Antibody edits against coactosin-like protein, an annotated walk-through

The target was coactosin-like protein, a small protein that binds actin. The binder was an antibody Fv, with a heavy chain (H:) and a light chain (L:), and residues are numbered sequentially along each chain as shown. Every structure and every outcome here was computed, not measured in a laboratory.

Target sequence: MATKIDKEACREAYNLVRDDATEVNWVTFKYNGSTIVPGDQGVDYETFKRKCTDDVRLFGFVRFTTGDAMSKRVKFALITWIGEDVSGLQRAKTGTDKTLVKEVVQNFAKEFVISDHKELDEDYIKNELKKAGGANYDAQTE

Starting design: VH: EVQLQQSGAELVKPGASVKLSCTASGFIFALRAIHWVKQRPEQGLEWIGRIVAARNNIKYDPKFQGKATITADTSSNTAYLQLSSLTSEDTAVYYCARGGFLLYWGQGTTLTVSS VL: DIVLTQSQKFMSTSVGDRVSVTCKASQNIGRSLAWYQQKPGQSPKALIYSASRRASGVPDRFTGSGSGTDFTLTISNVQSEDLAEYFCQQYYVYPLTFGGGTKLEIK

Computed backbone of the complex, before any changes:
Amino acid sequence: MATKIDKEACREAYNLVRDDATEVNWVTFKYNGSTIVPGDQGVDYETFKRKCTDDVRLFGFVRFTTGDAMSKRVKFALITWIGEDVSGLQRAKTGTDKTLVKEVVQNFAKEFVISDHKELDEDYIKNELKKAGGANYDAQTE
Amino acid sequence: EVQLQQSGAELVKPGASVKLSCTASGFIFALRAIHWVKQRPEQGLEWIGRIVAARNNIKYDPKFQGKATITADTSSNTAYLQLSSLTSEDTAVYYCARGGFLLYWGQGTTLTVSS
Amino acid sequence: DIVLTQSQKFMSTSVGDRVSVTCKASQNIGRSLAWYQQKPGQSPKALIYSASRRASGVPDRFTGSGSGTDFTLTISNVQSEDLAEYFCQQYYVYPLTFGGGTKLEIK
């Protein structure tokens, strides 16, 4: 069964997070049958983390602000959440399906594949984004 | 430290119902899967089902559909297994386990169904 | 349902030996296989997940191998405390299923 993606709807969701003028800091992309569609959106990162339960698989596009008051930087992450109770079959499909999500989500500093809630910790993610480099390199190499 | 504390042994009569409990600590109960597994010497280990409490997402092995009811109470971090219309075939040790790539098992509850 | 077959129900070995427990799946399950040890009177204990990755605290004399349909748990330098029953379990699709078990006796 081939996975499809609703590119237009998912692109709109992606743009909400990229747009500095919106307050939307994260969106999810979820499976509706064999089609990837927009899921939830929000401002608060802890609310995003609560979407990541053992029984779900989803993709998150998340805006993080790093640095201090003098040099704040915005970095975006693509998070593939695959809950630890997702079947091995579905886990394998999600690994290949993220290519479809990347056709829509093109500009981000780093991607993460996460199954452990400890790796969703905001400070952990921000530290990993800092290691990925200073400039947003994906803006020019997409 | 992950801990799953199961309720004590039960001796019940055929035809009755029983509700076994499994109280969790050391992890975020509502976000993790809690599984139930039946063990009999000649039949080995049989997966009954599991629940993810935050979404009330319950799955059963079809052969336990109608026999088993899995519930959870997030205020007490407790999962329950209710078994109805008990017969001698239900005599077994029942385990709860936290899900994941590996199951982390509780100590087990012995259920004896006898006249 | 995916059937896991452990063809040897009983195995006998001696301290210091190397023993292999096999598990065959009725269909390709990739690497979605775990191994558990159950000592007499105890609940199962995790040994291996993802076919070959050891759980925390498991001695390195326990190794897992295989993918697809054929899987092996190897115990090198068998110790007397390895007297137990060993089960494979698949998590490729629901319902989760277990192998029938292999009882390891130590002479």
């Amino acid at each position: 069964m081939a996975t499809k993606i609703d590119k237009e709807a998912c692109r709109e969701a992606y743009n909400l997070v990229r747009d500095d003028a919106t307050e939307v800091n994260w969106v999810t992309f979820k499976y509706n049958g064999s089609t990837i569609v927009p899921g939830d959106q929000g401002v608060d990162y802890e609310t995003f983390k609560r979407k990541c339960t053992d029984d779900v698989r989803l993709f998150g596009f998340v805006r993080f602000t790093t640095g201090d008051a003098m040099s704040k930087r915005v970095k975006f992450a693509l998070i593939t959440w695959i809950g630890e109770d997702v079947s091995g079959l579905q886990r394998a499909k999600t690994g290949t399906d993220k290519t479809l999500v990347k056709e829509v989500v093109q500009n981000f500093a780093k991607e993460f594949v996460i199954s452990d809630h400890k790796e969703l910790d905001e400070d952990y993610i921000k530290n990993e984004l800092k290691k990925a480099g200073g400039a947003n390199y994906d803006a020019q190499t997409e | 430290e992950v801990q799953l504390q199961q309720s004590g042994a039960e001796l019940v009569k055929p035809g009755a119902s029983v509700k076994l409990s499994c109280t969790a600590s050391g992890f975020i109960f509502a976000l993790r899967a809690i599984h139930w597994v039946k063990q009999r010497p000649e039949q080995g280990l049989e997966w009954i089902g599991r629940i993810v409490a935050a979404r009330n997402n319950i799955k059963y092995d079809p052969k336990f559909q109608g026999k088993a009811t899995i519930t959870a109470d997030t205020s007490s971090n407790t999962a329950y297994l209710q078994l109805s219309s008990l017969t001698s075939e239900d005599t077994a040790v029942y385990y709860c386990a936290r899900g994941g790539f590996l199951l982390y098992w509780g100590q087990g509850t012995t259920l004896t169904v006898s006249s | 349902d995916i059937v896991l077959t452990q063809s040897q129900k009983f195995m006998s070995t001696s301290v210091g030996d190397r023993v292999s427990v096999t598990c065959k799946a009725s269909q390709n399950i990739g690497r979605s296989l775990a191994w558990y040890q159950q000592k007499p009177g105890q609940s199962p204990k995790a040994l291996i997940y993802s076919a070959s990755r050891r759980a925390s605290g498991v001695p390195d004399r326990f190794t897992g191998s295989g993918s697809g349909t054929d899987f092996t748990l190897t115990i090198s330098n068998v110790q007397s405390e390895d007297l137990a029953e060993y089960f494979c379990q698949q998590y490729y699709v629901y319902p989760l299923t277990f192998g029938g078990g292999t009882k390891l006796e130590i002479k």

In its predicted pose, the starting design sat on a target surface rich in acidic residues: D54, D55, E84 and D85. The heavy chain covered most of it. In CDR-H1, H:L31 rested against target T53 and H117, H:R32 formed salt bridges with target D54 and E84, and H:A33 fitted closely beside target D85. In CDR-H2, H:R50 paired with target D85 and H:R55 with target D55, while H:N57 hydrogen-bonded to target D55. In CDR-H3, the backbone of H:G100 bonded to target D85, and H:F101 lay against target E84 and R91. The light chain used CDR-L3, where L:Y91 and L:Y92 made backbone bonds around target G88 and L89, and L:Y94 bonded to target D85. Each mutant below was compared with the working design, meaning the best one so far.

1. The first mutant was H:L31F + L:Y92F. The predicted effect of H:L31F + L:Y92F on binding was strongly detrimental, and the starting design stayed in place. H:L31 had touched target T53 and H117, and L:Y92 had held target G88 and L89 through its backbone and ring. The mutant had no reliable predicted placement, so its new contacts are unknown. The old contacts do not explain so large a loss, and the two edits cannot be separated.

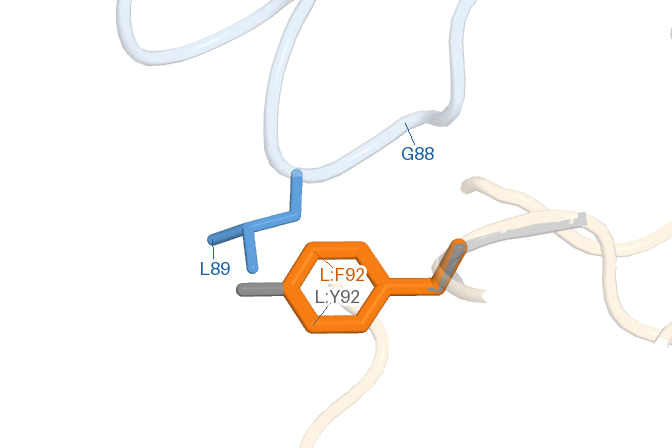
Close-up of L:Y92F near target G88 and L89, laid onto the earlier design's pose, with the old side chain gray, the new one orange and the target residues blue. These views use one predicted model apiece and draw its polar contacts as dashes; a bond that most other predictions lack is treated as absent in the text.

2. Next came H:L31G + H:F101W. In this variant, the binder's predicted hold on the target was far weaker, and the working design did not change. Glycine has no side chain to replace leucine's contact with target T53 and H117, which may have contributed. H:F101W enlarged the ring that had sat by target E84 and R91. Again the model settled on no dependable pose, and neither edit can be blamed alone.

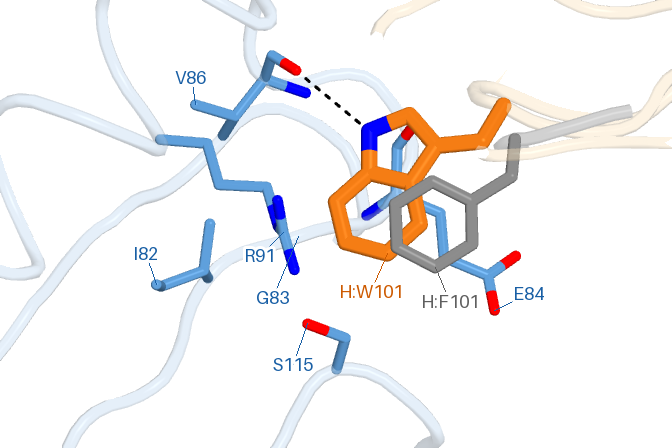
Close-up of H:F101W near target E84, V86 and R91.

3. The third mutant carried one edit, H:G100E. Relative to the working design, H:G100E was predicted to make the interaction with the target much weaker, so it was dropped. H:G100 had offered only its backbone, bonded to target D85. Glutamate brought a negative charge to an acidic patch, and repulsion is a likely part of the cost. The mutant's own pose was too uncertain to read.

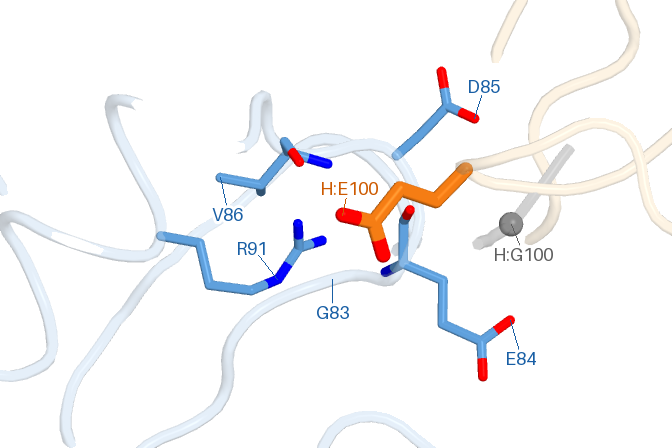
Close-up of H:G100E near target E84, D85 and R91, laid onto the earlier design's pose.

4. The same position was then given the opposite charge, with H:G100K. The predicted effect of H:G100K on binding was detrimental, though less severely than some earlier losses, and glycine was kept. Lysine might have been expected to suit target E84 and D85, yet it did not help. A long side chain may simply have fitted poorly here, but without a trustworthy pose that remains an inference.

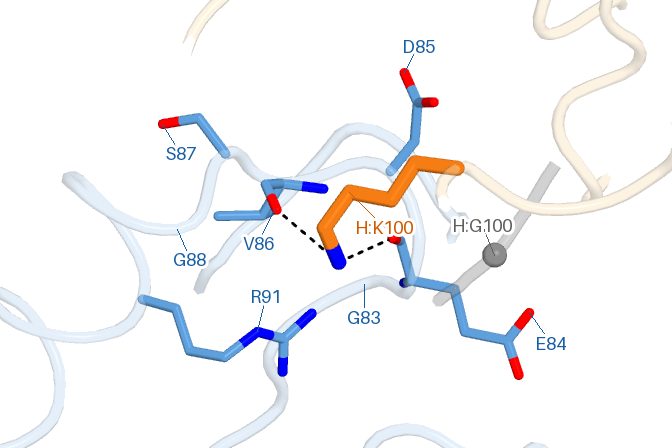
Close-up of H:G100K near target E84, D85 and R91.

5. H:G100T + H:F101L changed two neighbors in CDR-H3. In this variant, the predicted hold on the target was far weaker, and the working design stood. Leucine is smaller than phenylalanine and not aromatic, so it may have covered target E84 and R91 less well. No firm pose emerged to confirm this, and the pair does not show how threonine would behave by itself.

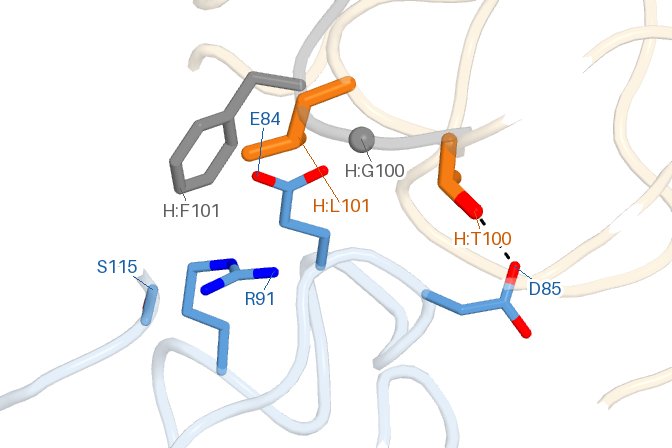
Close-up of H:G100T + H:F101L near target E84, D85 and R91.

6. H:F101Y + L:Y94H paired a heavy-chain edit with a light-chain one. Relative to the working design, this pair was predicted to make the interaction with the target stronger, and both edits were carried forward. The contacts do not explain the gain. H:Y101 only grazed target E84, and L:H94 kept one bond to target D85 but lost the one to its backbone. Elsewhere, H:A33 now touched target D54 and H:R50 sat closer against target D85, while H:H35, L:Y91 and L:Y92 each lost a hydrogen bond. Credit cannot be divided between the edits.

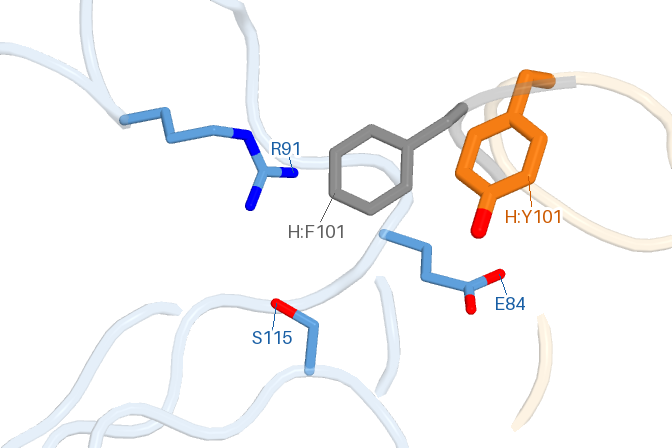
Close-up of H:F101Y near target E84, R91 and S115.

7. H:A33R replaced a very small side chain with a long, charged one. The predicted effect of H:A33R on binding was strongly detrimental, and alanine was retained. H:A33 had lain snugly against target D54 and D85, with its backbone bonded to D54. Arginine's positive charge should have suited those acids, so its size is the likelier problem. The model could not place the mutant reliably.

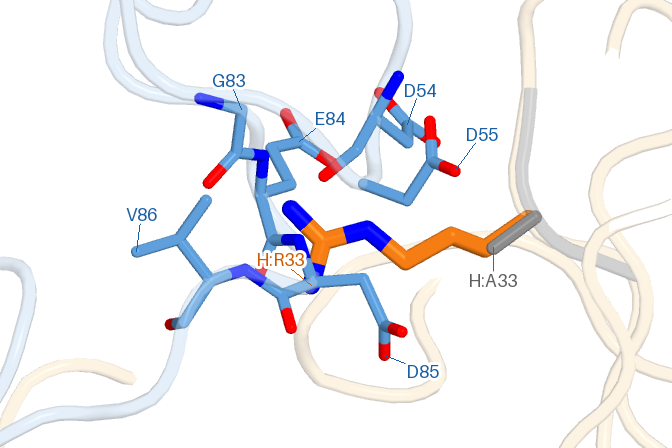
Close-up of H:A33R near target D54, E84 and D85, laid onto the earlier design's pose.

8. L:S32R changed CDR-L1. In the L:S32R variant, the binder's predicted hold on the target was stronger, and the edit joined the working design. L:S32 had only skimmed target G88, whereas L:R32 lay along target R91. Two positive charges that close should repel, so the gain probably came from the longer side chain's added contact. H:R32 also gained contact with target H117.

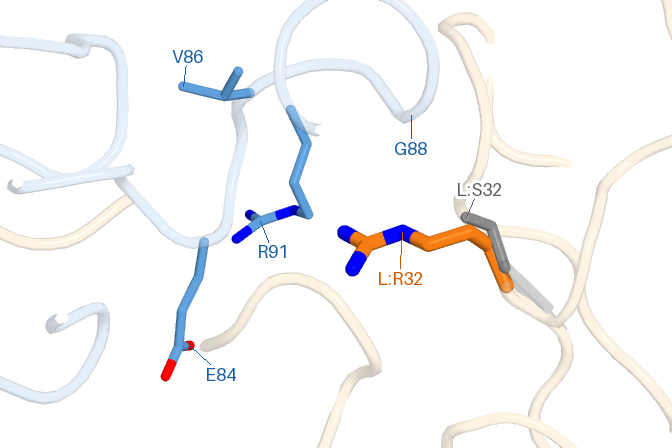
Close-up of L:S32R near target G88 and R91.

9. H:R55D + L:R32S put an acid in CDR-H2 and returned L:32 to serine. Relative to the working design, the pair was predicted to make the interaction with the target much weaker, and neither edit was kept. H:R55 had formed a salt bridge with target D55. H:D55 bonded to target T53 instead but set two negative charges near each other, a plausible cause of much of the loss. The reversion also gave up the contact with target R91, so the blame is shared.

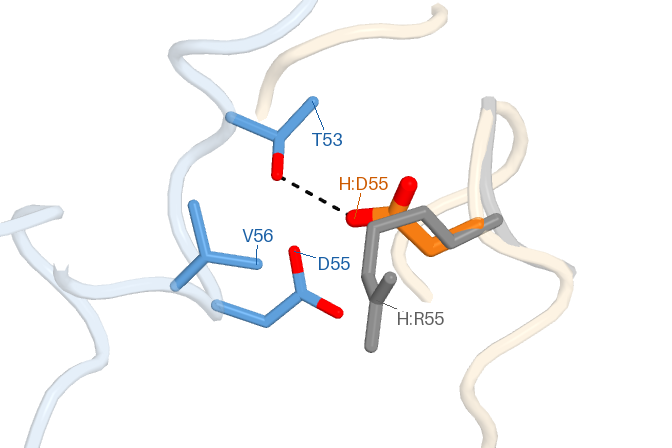
Close-up of H:R55D near target T53, D55 and V56.

10. H:G100T + L:Y92W returned threonine to H:100, this time with a light-chain partner. The predicted effect of H:G100T + L:Y92W on binding was favorable, and both edits were carried forward. H:T100 kept its backbone bond to target E84 and added contact with E84 and D85, plus a hydrogen bond to D85. L:W92 kept its backbone bond to target G88 and reached L89 as well. Threonine's small polar side chain and tryptophan's broad ring both plausibly helped, but the edits were not tested apart.

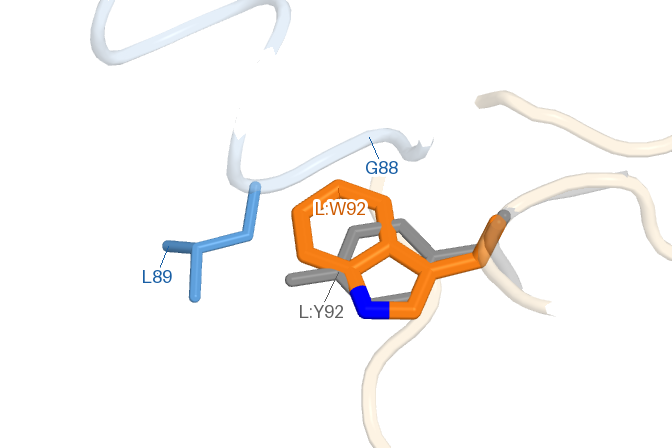
Close-up of L:Y92W near target G88 and L89.

11. H:L31W + H:T100R combined a large ring with a long charged chain. In this variant, the predicted hold on the target was far weaker, and the working design was unchanged. H:W31 kept every contact leucine had made and added target K49. H:R100, however, lost its bonds to target E84 and D85 and sat near target R91, where like charges probably repelled. That points toward H:T100R without clearing H:L31W.

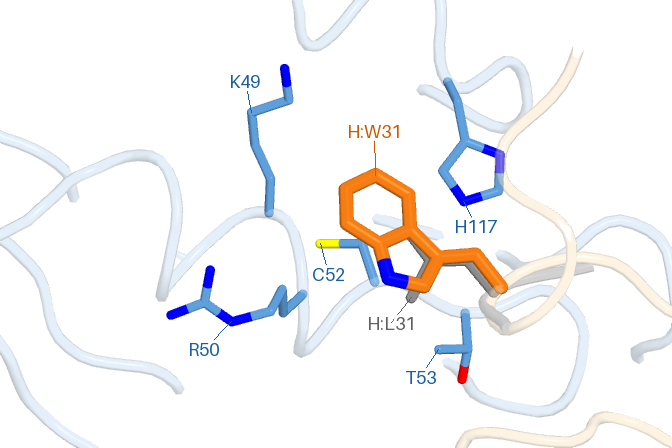
Close-up of H:L31W near target K49, R50, T53 and H117.

12. H:L102I swapped one greasy side chain for another of the same size. Relative to the working design, H:L102I was predicted to make the interaction neither clearly stronger nor weaker, and leucine stayed. H:L102 had scarcely met target E84, and isoleucine made no lasting contact at all. A position this far from the target has little to lose, although H:R32 did give up its contact with target H117.

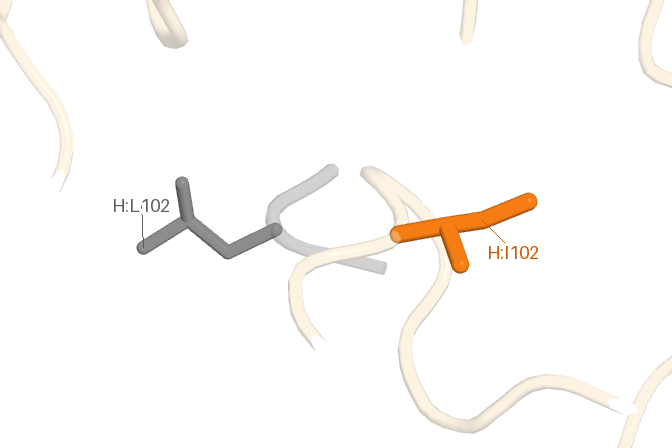
Close-up of H:L102I, with no target residue close enough to be drawn.

13. H:A33L + L:W92A enlarged one contact residue and shrank another. The predicted effect of H:A33L + L:W92A on binding was strongly detrimental, and the pair was set aside. Leucine added bulk where alanine had fitted against target D54 and D85, while alanine removed the ring that had covered target G88 and L89. Either change could plausibly hurt, but no reliable pose was available to apportion the damage.

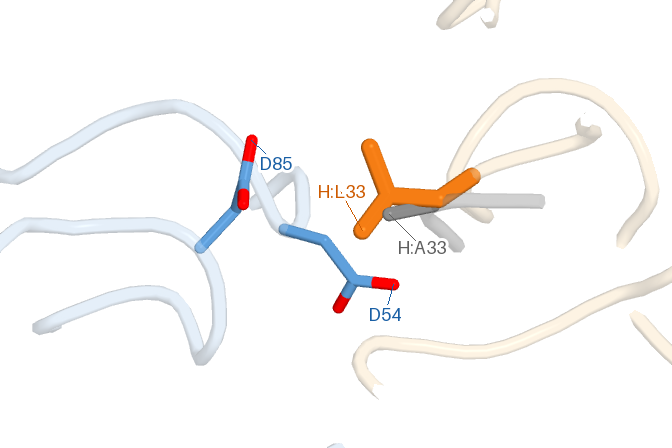
Close-up of H:A33L near target D54 and D85.

14. H:N57H changed a polar residue in CDR-H2. In the H:N57H variant, the predicted hold on the target was about the same, and asparagine was kept. Both side chains touched target D55 and hydrogen-bonded to it. That preserved polar contact probably accounts for the even result.

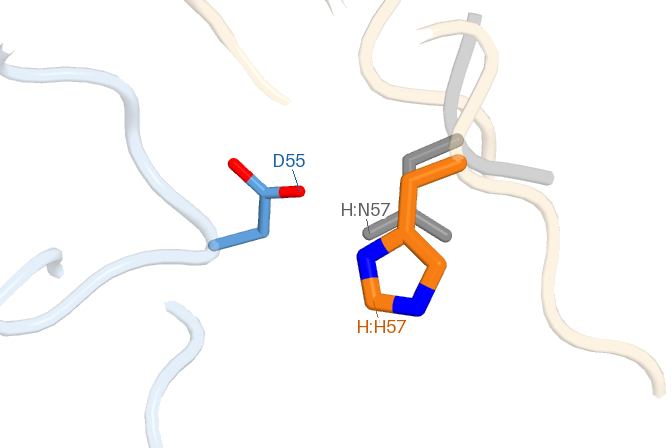
Close-up of H:N57H near target D55.

15. H:R32Q + H:N57Q placed glutamine at two positions. Relative to the working design, the pair was predicted to make the interaction with the target much weaker, and it was not adopted. H:Q32 still met target D54 but lost the salt bridges to D54 and E84 and the contact with H117. H:Q57 touched target D55 without the hydrogen bond. Losing arginine's charge is a likely cause, though the edits came together.

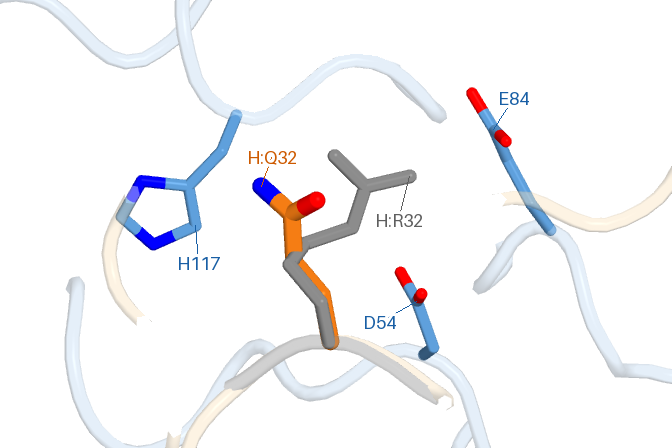
Close-up of H:R32Q near target D54, E84 and H117.

16. H:R32S tested the arginine position alone. The predicted effect of H:R32S on binding was detrimental, and arginine was kept. Serine is short and uncharged, so both salt bridges vanished and only faint contact with target D54 and H117 remained. H:T100 and H:Y101 also lost contacts with target E84. The missing positive charge is the simplest explanation.

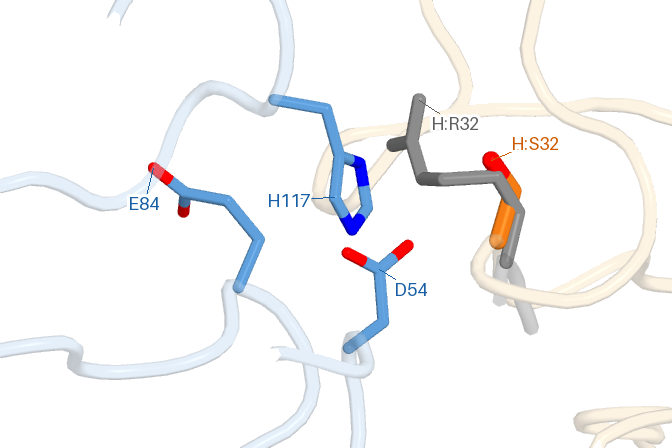
Close-up of H:R32S near target D54, E84 and H117.

The best design overall was therefore the one from mutant 10, which combined H:F101Y + L:Y94H, L:S32R and H:G100T + L:Y92W. It was predicted to bind far better than the starting design, with a confidently modelled interface.

Final design: VH: EVQLQQSGAELVKPGASVKLSCTASGFIFALRAIHWVKQRPEQGLEWIGRIVAARNNIKYDPKFQGKATITADTSSNTAYLQLSSLTSEDTAVYYCARGTYLLYWGQGTTLTVSS VL: DIVLTQSQKFMSTSVGDRVSVTCKASQNIGRRLAWYQQKPGQSPKALIYSASRRASGVPDRFTGSGSGTDFTLTISNVQSEDLAEYFCQQYWVHPLTFGGGTKLEIK

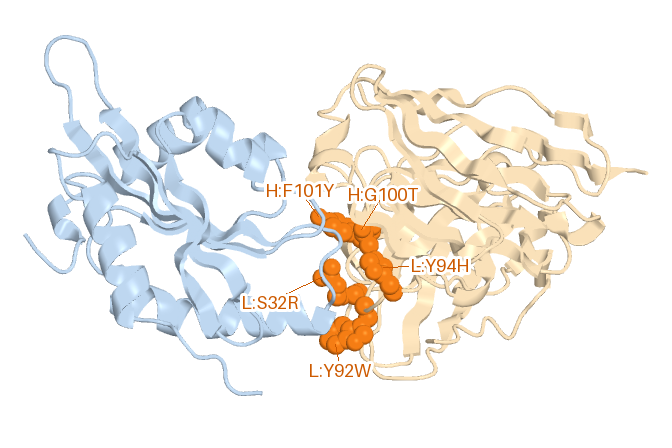
The whole final complex, with the target pale blue, the binder pale orange and the side chains that differ from the start shown as orange spheres.

What this target wants from a binder, as far as the predictions go, is positive charge set precisely against its acidic patch. They favor arginine at H:32, facing target D54 and E84, the best-isolated lesson here. They also favor arginine at H:55 over an acid beside target D55, though that test included a second edit. H:R50, paired with target D85, was never varied. At H:57, asparagine and histidine served about equally well, both bonding to target D55.

Size matters as much as charge. H:33 should stay small, since arginine alone was heavily penalized and leucine fared badly in a pair. At H:100, long charged side chains are best avoided. Threonine did well beside L:W92 but not beside H:L101, so its value may depend on its neighbors. Leucine at H:31 was never bettered, though each replacement was tested alongside another edit.

On the light chain, the predictions favor a broad aromatic ring at L:92, over target G88 and L89, and a long side chain at L:32, despite target R91 nearby. Tyrosine at H:101 and histidine at L:94 came as a pair, so their separate worth is unknown. H:102 offers little to work with.